Researcher: The surface in question belongs to a NeuB family protein from Leptospira. The nanobody covers a patch built mostly from helices, with neighbouring loops. It offers two phenylalanines, a leucine, a tyrosine and a proline for greasy contact, along with asparagines, lysines and acids. Here are the two chains, each numbered sequentially from its first residue.
Target: MHLLLSLKVPAIKIASGDITNKTLLLETAKSKLPVILSSGAADFFEVNRAISFLEKEGTDKLCLLHCVSLYPTPPEKTNLKVIETFKNLYPFPVGFSDHTIGNIAASIAVSLGACMIEKHFTLDRNLDGPDHEISANPEELKTVCENALIAWKMKGNGEKKPWPEEISGRFFGRRSLYADANGSPIALRPDLTQKIGTYLDSWEIEKTNGLESEPGKPFHV
Starting nanobody: QVQLQESGGGLVQPGGSLRLSCAASGSVSNIVRTGWYRQAPGKQREQVATITSGGGTNYADSVKGRFTISRDNAKNTVYLQMNSLKPEDTAVYYCNAYYLDSEGIVPESWGQGTQVTVSS

The two are predicted to dock like this:
Amino acid sequence: MHLLLSLKVPAIKIASGDITNKTLLLETAKSKLPVILSSGAADFFEVNRAISFLEKEGTDKLCLLHCVSLYPTPPEKTNLKVIETFKNLYPFPVGFSDHTIGNIAASIAVSLGACMIEKHFTLDRNLDGPDHEISANPEELKTVCENALIAWKMKGNGEKKPWPEEISGRFFGRRSLYADANGSPIALRPDLTQKIGTYLDSWEIEKTNGLESEPGKPFHV
Amino acid sequence: QVQLQESGGGLVQPGGSLRLSCAASGSVSNIVRTGWYRQAPGKQREQVATITSGGGTNYADSVKGRFTISRDNAKNTVYLQMNSLKPEDTAVYYCNAYYLDSEGIVPESWGQGTQVTVSS
């Protein structure tokens, strides 16, 4: 701890293995630096105890990482919904420490509300050491980052309404109703060569009390 | 399980104050977070203020500087002190808590709500 403070680092990362280390948590909180806390191999009691202690001792900027301490983490054990649980409990940012192979988990984590991704990195997967075989190389890390950014852009705001660019497509895709020879409604595609007509769905036609139309002609509102 | 009971709602003039109380019972030592929410007629429920078991607080922008959330651990009660009340603060106020159950799941509990009305 004292060496890190002498270097004036912008934040302190608490590894998953240190989540139960009260002495380290206290020194970290007293630094007043932003804290990134990993939760690997921890249950909710251990996570909340560590967070409560950090908050009590003066930490005011915290990011909590969901982490599964399996190297690699198989897909069925990633439990990415924990990211949503953490966002519901805590007002501070939530992230994901990614020990999976590939690039899918990080993008899903972002979609669930993660704003930070931690990934092991190596220049050469063949180097000696326990982490190199499971670490991302530079090209794989680039893919993880690019896909996570795309996933973030795809989230949107949740408003269900058409984009302006979709409106013209209504003329090509929506069917008009007309009466057949027996007076029964059938659906036709609009005549695209004439730019004629507002399409009308069946509910709007019912509101007009089924105004009569010639066979093969659109209903008018 | 955690049960919640709100109290302290009522009718108040604009500029007045109220203090809401949320008394918790049951497995109260396992509470992770308690919050106040409100719902005006015809509107969606919105978060007003929260307090974590470690004392961390958060406020909606519309109430910052006017409302204060606090906790009395001896009484297992969370308070919402509401000052400088406006007609726009009129709503049913709900207490909510997240707690850690014996299965390691984090369910939530809601109170029944208390009416706050701000009018002249």
């Amino acid at each position: 701890m004292h060496l890190l403070l002498s270097l004036k680092v912008p934040a302190i990362k608490i590894a998953s293995g240190d989540i139960t280390n009260k002495t380290l948590l206290l020194e970290t909180a007293k630094s007043k630096l932003p804290v990134i806390l990993s939760s690997g191999a921890a249950d909710f009691f251990e996570v909340n105890r560590a967070i409560s202690f950090l908050e009590k001792e003066g930490t005011d900027k915290l990011c909590l990482l969901h982490c599964v301490s399996l190297y690699p983490t198989p897909p069925e054990k990633t439990n990415l919904k924990v990211i949503e649980t953490f966002k519901n409990l805590y007002p501070f940012p939530v992230g994901f420490s990614d020990h999976t192979i590939g690039n899918i988990a990080a993008s899903i984590a972002v979609s669930l509300g993660a704003c930070m991704i931690e990934k092991h990195f190596t220049l050469d997967r063949n180097l000696d050491g326990p982490d190199h075989e499971i670490s991302a190389n530079p090209e794989e890390l680039k893919t993880v980052c690019e896909n996570a950014l795309i996933a973030w852009k795809m989230k949107g705001n949740g408003e269900k309404k058409p984009w302006p660019e979709e409106i013209s497509g209504r003329f090509f895709g929506r069917r008009s109703l007309y009466a057949d020879a027996n007076g029964s409604p059938i659906a036709l595609r609009p005549d695209l060569t004439q730019k004629i007509g507002t399409y009308l769905d069946s509910w709007e036609i019912e509101k007009t009390n089924g105004l009569e139309s010639e066979p093969g002609k659109p209903f008018h509102v | 399980q955690v049960q919640l009971q709100e109290s302290g709602g009522g009718l108040v003039q604009p500029g007045g104050s109220l203090r809401l109380s949320c008394a918790a019972s049951g497995s109260v030592s396992n509470i992770v977070r308690t919050g106040w929410y409100r719902q005006a007629p015809g509107k969606q429920r919105e978060q007003v203020a929260t307090i974590t078991s470690g004392g961390g607080t958060n406020y909606a922008d519309s109430v910052k500087g006017r409302f204060t959330i606090s906790r009395d651990n001896a009484k297992n009660t969370v308070y919402l002190q509401m000052n400088s009340l406006k007609p726009e603060d009129t709503a049913v106020y709900y207490c909510n808590a997240y707690y850690l159950d014996s299965e390691g799941i984090v369910p939530e509990s809601w109170g029944q709500g208390t009416q706050v009305t701000v009018s002249s």

Modeller: Everything here, structures and outcomes alike, is computed; no binding has been measured in the laboratory. In the starting model, the binder's CDR1 places Val32 against target Asn48, Leu89 and Tyr90, while Arg33 hydrogen-bonds to the backbone of Asn88 and Leu89. In CDR2, Thr52 hydrogen-bonds to target Glu55, and Ser53 to Asn48 and Ser52. In CDR3, Tyr98 rests on Asn88 and Leu89, Leu100 on Phe44 and Phe45, and Val106 on Phe44 and Leu89.

Researcher: The first design pairs two CDR3 substitutions, Ser102 to Glu and Val106 to Leu. Ser102 has no steady contact with the target, and Val106 touches Phe44 and Leu89. What happens?

Modeller: Predicted binding is improved, so this design becomes the parent. Leu106 keeps Leu89 but no longer reaches Phe44, and Glu102 still has no steady partner. The contacts don't explain the gain, and the pair can't be separated.

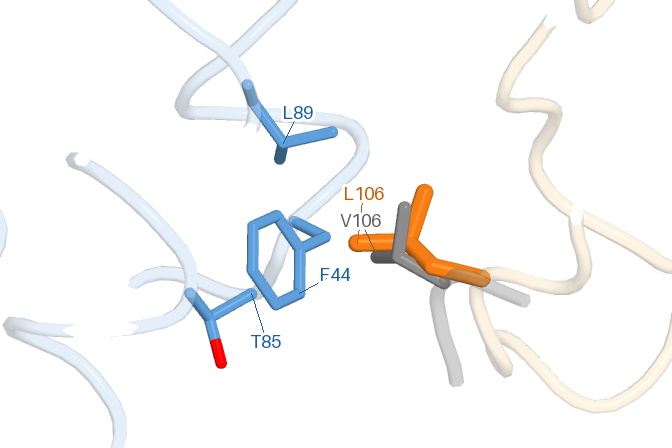
Val106 to Leu in the binder, with the old side chain gray, the new one orange, and target residues Phe44, Thr85 and Leu89 blue. Throughout, dashed lines are the polar contacts of just the one model drawn; the discussion ignores those that don't recur across predictions.

Researcher: Next, in CDR2, Thr52 to Tyr with Gly54 to Thr. Thr52 hydrogen-bonds to target Glu55 and touches Pro91; Gly54 only grazes Ser52, Glu55 and Lys56.

Modeller: Predicted affinity decreases sharply, and the parent stays. The model finds no binding arrangement it can trust, so there are no new contacts to read. Tyr is much bulkier than Thr and may not fit, but either substitution could be at fault.

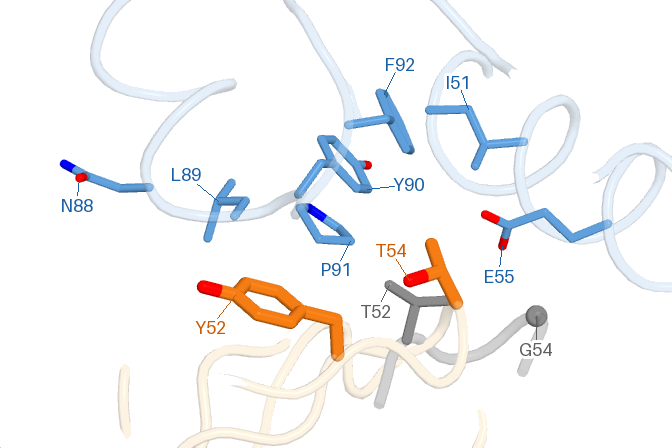
Thr52 to Tyr and Gly54 to Thr, near target residues Glu55, Leu89, Tyr90 and Pro91.

Researcher: A gentler change at the same position, then: Thr52 to Ser, joined by Asn58 to Asp. Thr52 has the contacts just described, and Asn58, also in CDR2, sits against target Pro91.

Modeller: Again predicted binding is greatly reduced, with no reliable placement, and the parent is kept. Ser retains the hydroxyl, whereas Asp brings a negative charge to a region that already contains Glu55. That charge is a possible cause, though the pairing leaves it unproven.

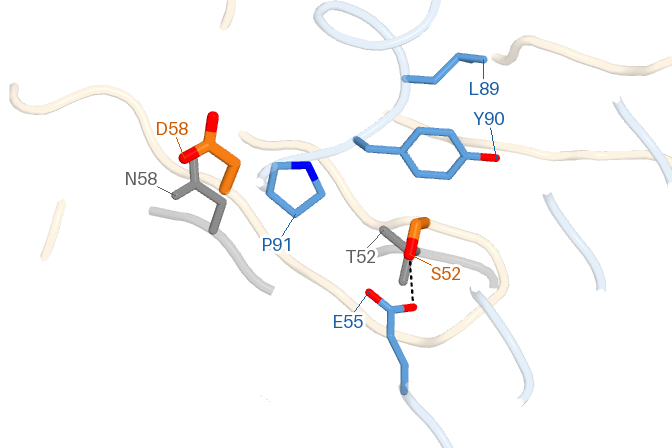
Thr52 to Ser and Asn58 to Asp, near target residues Glu55, Leu89, Tyr90 and Pro91.

Researcher: What if Asn58 goes to Arg instead, as the only substitution? The Asn touches nothing but Pro91.

Modeller: This design has improved predicted binding and becomes the parent. Arg58 stays against Pro91 and adds hydrogen bonds from its side chain to the backbone of Lys87 and Tyr90. Thr52 also gains contact with Tyr90. The likely reason is reach: Arg is longer than Asn and rich in hydrogen-bonding groups.

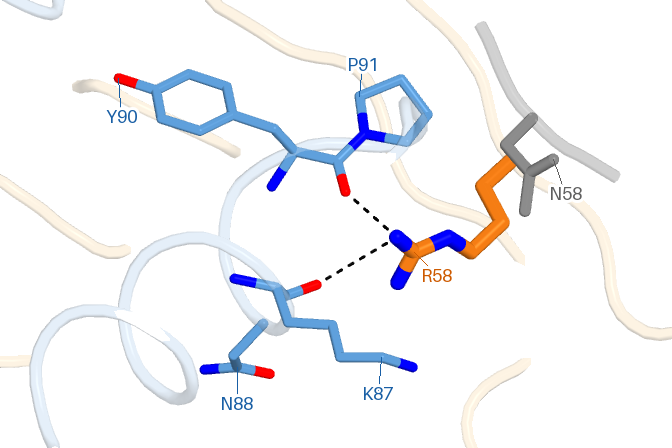
Asn58 to Arg, near target residues Lys87, Asn88, Tyr90 and Pro91.

Researcher: Now two greasy positions change together: Val32 to Leu in CDR1 and Leu100 to Gly in CDR3. Val32 lies on target Asn48, Leu89 and Tyr90, and Leu100 on Phe44 and Phe45.

Modeller: Predicted affinity falls by a large margin, and the parent is unchanged. No dependable pose emerges. Gly has no side chain to cover the two phenylalanines, which may matter most, but the Val32 substitution isn't isolated.

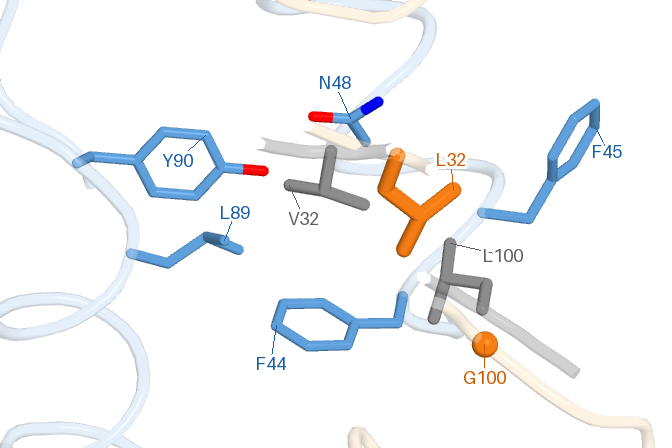
Val32 to Leu and Leu100 to Gly, near target residues Phe44, Phe45, Asn48, Leu89 and Tyr90.

Researcher: Back to position 106, alone this time: Leu106 to Phe. The Leu sits on target Leu89. Does an aromatic ring suit this greasy spot?

Modeller: Not according to the model. Predicted binding is much reduced, the binder has no credible placement, and the parent stands. Phe is as greasy as Leu but larger, so crowding is a reasonable inference.

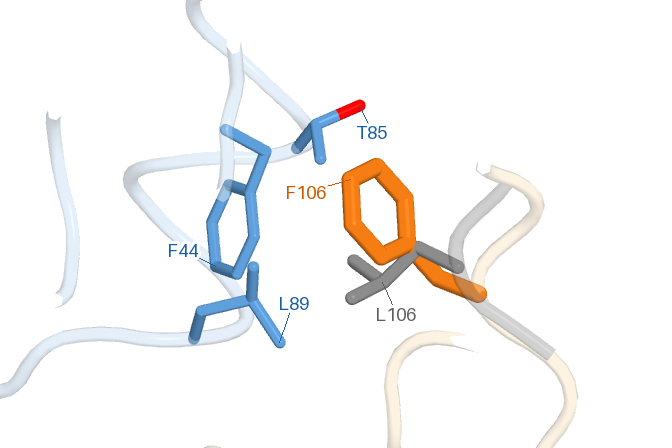
Leu106 to Phe, near target residues Phe44, Thr85 and Leu89.

Researcher: The next design combines Arg33 to Gln in CDR1 with Gly104 to His in CDR3. Arg33 hydrogen-bonds to the backbone of target Asn88 and touches Leu89. Gly104 makes only slight contact with Phe44.

Modeller: Predicted binding is improved, and both substitutions carry forward in the new parent. Gln33 still touches Leu89 and hydrogen-bonds to the backbone of both Asn88 and Leu89. His104 hydrogen-bonds to Asp43 and rests on Asp43 and Phe45. Elsewhere, Leu106 regains Phe44 while Val32 loses Tyr90. His supplies a polar side chain beside an acid where Gly had none, a plausible benefit, but the two changes share the credit.

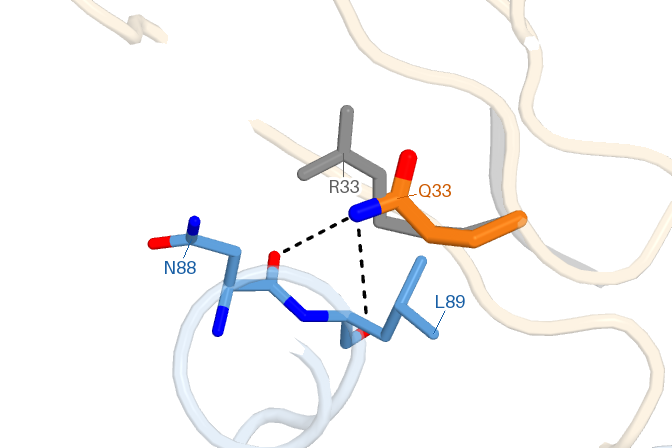
Arg33 to Gln, near target residues Asn88 and Leu89.

Researcher: Then two residues at the margins: Thr57 to Val in CDR2 and Pro107 to Glu in CDR3. Thr57 has a faint contact with target Pro91, and Pro107 has no steady one.

Modeller: Predicted affinity increases, and this design is the new parent. Yet Val57 touches Pro91 just as faintly, and Glu107 still lacks a steady partner. The contacts offer no explanation, and neither substitution can be singled out.

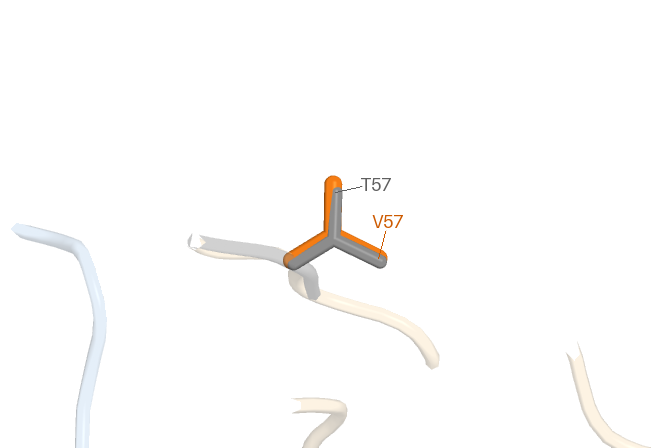
Thr57 to Val, with no target residue close enough to be drawn.

Researcher: Thr52 to Leu comes next, with Gly56 to Ile, both in CDR2. Thr52 now hydrogen-bonds to target Glu55 and touches Tyr90, while the backbone of Gly56 makes its own hydrogen bond to Glu55.

Modeller: Predicted binding is far weaker, so the parent remains. Leu52 touches Tyr90 and Pro91, and Ile56 lies against Glu55, but both hydrogen bonds to that acid are gone. Gln33 also loses its bond to the backbone of Asn88, and Arg58 its bond to that of Lys87. Greasy side chains probably make poor company for a charged Glu, though the design doesn't separate the two.

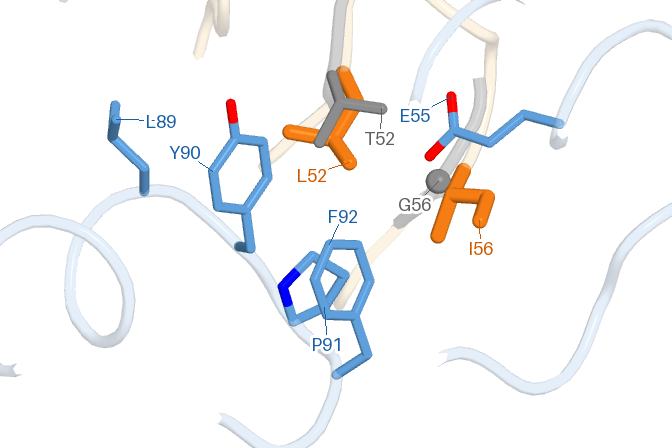
Thr52 to Leu and Gly56 to Ile, near target residues Glu55, Leu89, Tyr90, Pro91 and Phe92.

Researcher: Suppose Thr52 stays, and Gly56 to Ile is paired with Arg58 to Ala. Gly56 has its backbone bond to Glu55; Arg58 bonds to the backbone of Lys87 and Tyr90 and touches Pro91.

Modeller: There is another large drop in predicted affinity, and the parent holds. Ile56 touches Glu55 and Pro91 without the hydrogen bond, and Ala58 keeps only Pro91. Ala's short, nonpolar side chain can't replace Arg's hydrogen bonds, which probably contributes, but Ile56 may too.

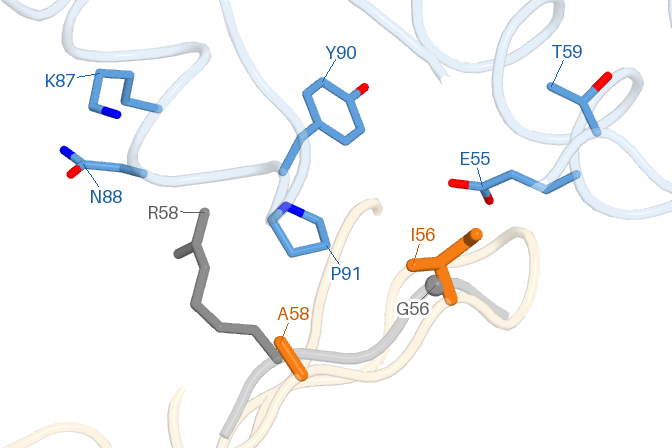
Gly56 to Ile and Arg58 to Ala, near target residues Glu55, Lys87, Tyr90 and Pro91.

Researcher: His104 to Arg, by itself? The His hydrogen-bonds to target Asp43 and touches both Asp43 and Phe45.

Modeller: Predicted binding is essentially unchanged, so the parent is retained. Arg104 forms a salt bridge with Asp43 and still touches Phe45. Its positive charge suits the acid, and it seems to do the same job as His rather than a better one.

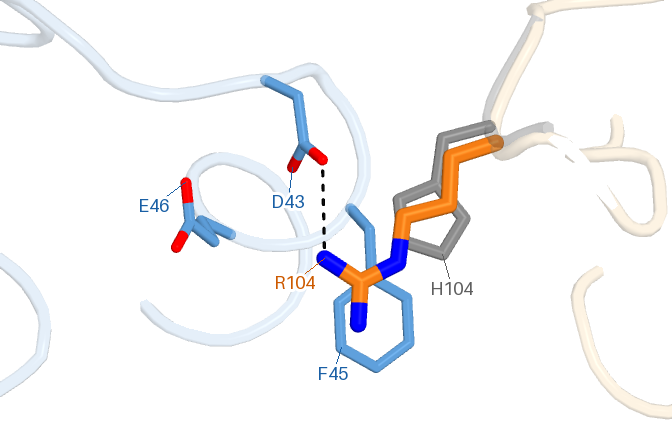
His104 to Arg, near target residues Asp43, Phe45 and Glu46.

Researcher: Gly56 to Met is next, alongside Leu106 to Ile. Gly56 still bonds to Glu55 through its backbone, and Leu106 covers Phe44 and Leu89.

Modeller: Predicted binding is reduced, and the parent stays. Met56 reaches Glu55, Asp60, Pro91 and Phe92, but Gly56's hydrogen bond is lost. Gly54 gains a backbone bond to Glu55, and Thr52 trades Tyr90 for Pro91. Ile106 covers the same two residues as Leu. Extra contact evidently doesn't guarantee a better prediction, and the cause can't be pinned to one substitution.

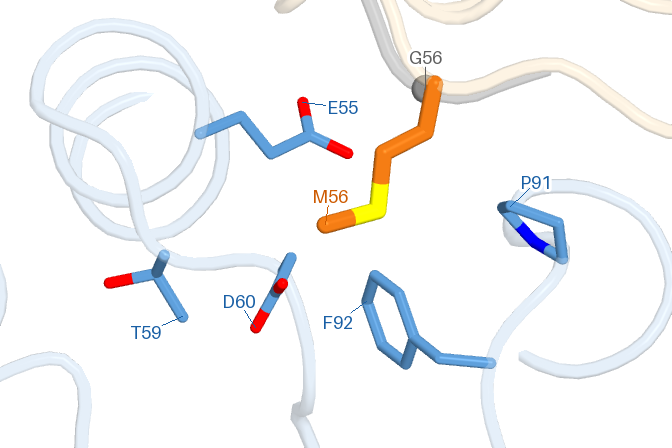
Gly56 to Met, near target residues Glu55, Thr59, Asp60, Pro91 and Phe92.

Researcher: Can position 52 be tested cleanly? Thr52 to Ala is the sole change, and the Thr has its hydrogen bond to Glu55 and its contact with Tyr90.

Modeller: Predicted affinity decreases, and the parent is kept. Ala52 still touches Tyr90, but the bond to Glu55 disappears, as does the one from Gly56's backbone. With one substitution, the loss does belong to position 52. Ala has no hydroxyl, so the missing hydrogen bond is the likely reason.

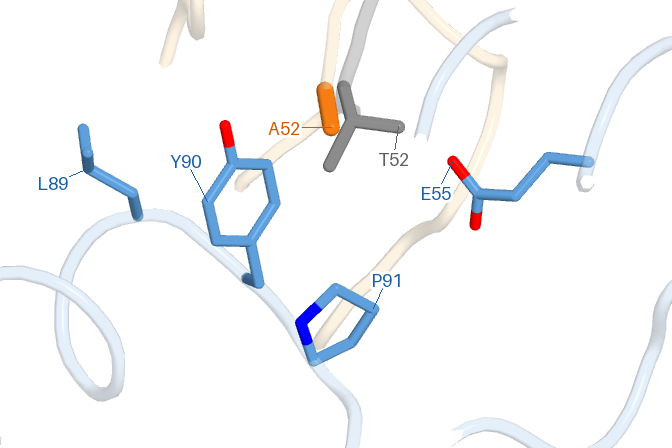
Thr52 to Ala, near target residues Glu55, Leu89, Tyr90 and Pro91.

Researcher: Now Arg58 to Asn, which restores the original residue, together with His104 to Arg. Arg58 holds the backbone of Lys87 and Tyr90 and touches Pro91; His104 engages Asp43 and Phe45.

Modeller: Predicted binding is much worse, and the parent survives. Asn58 now just grazes target Asn157, Arg104 has no steady contact, and Thr52 loses Tyr90. Since Arg104 alone made no real difference, suspicion falls on losing Arg58's longer reach, although the combination itself could matter.

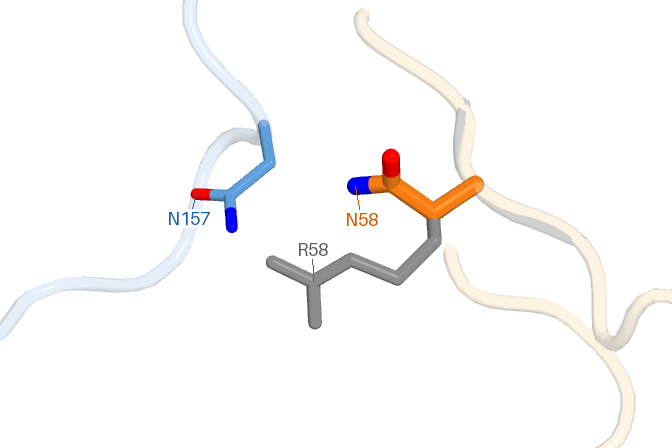
Arg58 to Asn near target residue Asn157, with the old binder laid onto the new pose.

Researcher: Gln33 to Leu and Gly54 to Glu form the next pair. Gln33 hydrogen-bonds to the backbone of target Asn88 and Leu89 and touches Leu89. Gly54 brushes Ser52, Glu55 and Lys56.

Modeller: Predicted affinity drops steeply, no convincing pose appears, and the parent remains. Leu's side chain cannot hydrogen-bond, and Glu54 would add negative charge near Glu55. Either could hurt, and the design doesn't say which.

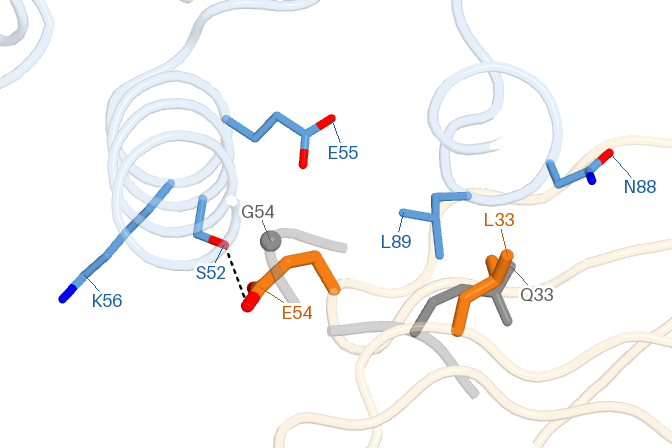
Gln33 to Leu and Gly54 to Glu, near target residues Ser52, Glu55, Lys56, Asn88 and Leu89.

Researcher: And Leu106 to Tyr, alone, where the Leu touches Phe44 and Leu89?

Modeller: Predicted binding is greatly reduced, and the parent is not replaced. Tyr106 touches the same two residues, and the only listed loss is His104's packing against Asp43. These contacts don't account for so large a drop; as with Phe, the larger ring may be hard to accommodate.

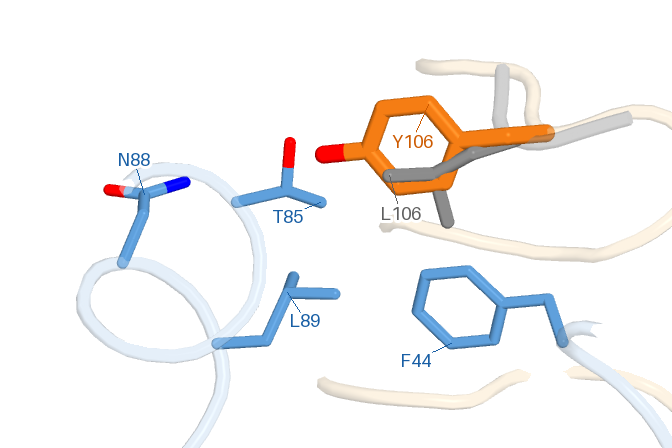
Leu106 to Tyr, near target residues Phe44, Thr85, Asn88 and Leu89.

Researcher: Which design is best overall, then?

Modeller: The parent that came from Thr57 to Val and Pro107 to Glu. Relative to the start it carries Gln33, Arg58, Val57, Glu102, His104, Leu106 and Glu107, and its predicted binding is far better.
Final nanobody: QVQLQESGGGLVQPGGSLRLSCAASGSVSNIVQTGWYRQAPGKQREQVATITSGGGVRYADSVKGRFTISRDNAKNTVYLQMNSLKPEDTAVYYCNAYYLDEEHILEESWGQGTQVTVSS

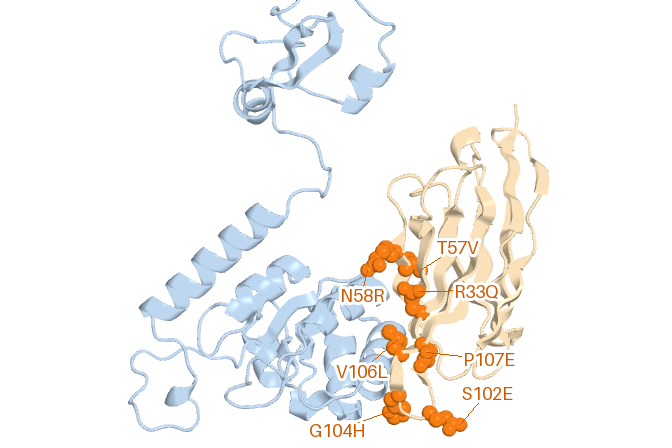
The whole final complex, with the target pale blue, the binder pale orange, and side chains that differ from the start shown as orange spheres.

Researcher: What does this target want from a binder?

Modeller: The predictions favor a greasy centre ringed by well-placed hydrogen bonds. At 106, they favor Leu: Phe and Tyr each fail badly alone, while Val and Ile were compared only within pairs. Val32 and Leu100 cover Leu89 and the phenylalanines, but were changed only together, so their separate worth is open.

At 52, Thr is favored, small and able to bond to Glu55. Ala alone is worse, and Tyr, Ser and Leu all fail in pairs. At 58, a long, polar Arg is favored for reaching the backbone of Lys87 and Tyr90; Asn, Ala and Asp look poor, the last two only in pairs. Position 33 seems to want a side chain that hydrogen-bonds to backbone, such as Gln. At 104, His and Arg serve about equally against Asp43.

Researcher: And what should be avoided?

Modeller: Avoid aromatic rings at 106 and the loss of Thr52's hydrogen bond. Be wary of side chains at Gly56, where Ile and Met accompany losses, and at Gly54, where Thr and Glu do, though always with a partner substitution. Ser53, bonded to Asn48 and Ser52, and Tyr98, resting on Leu89, look useful but were never varied. The gains that came with Glu102, Val57 and Glu107 remain unexplained, so they make weak general rules.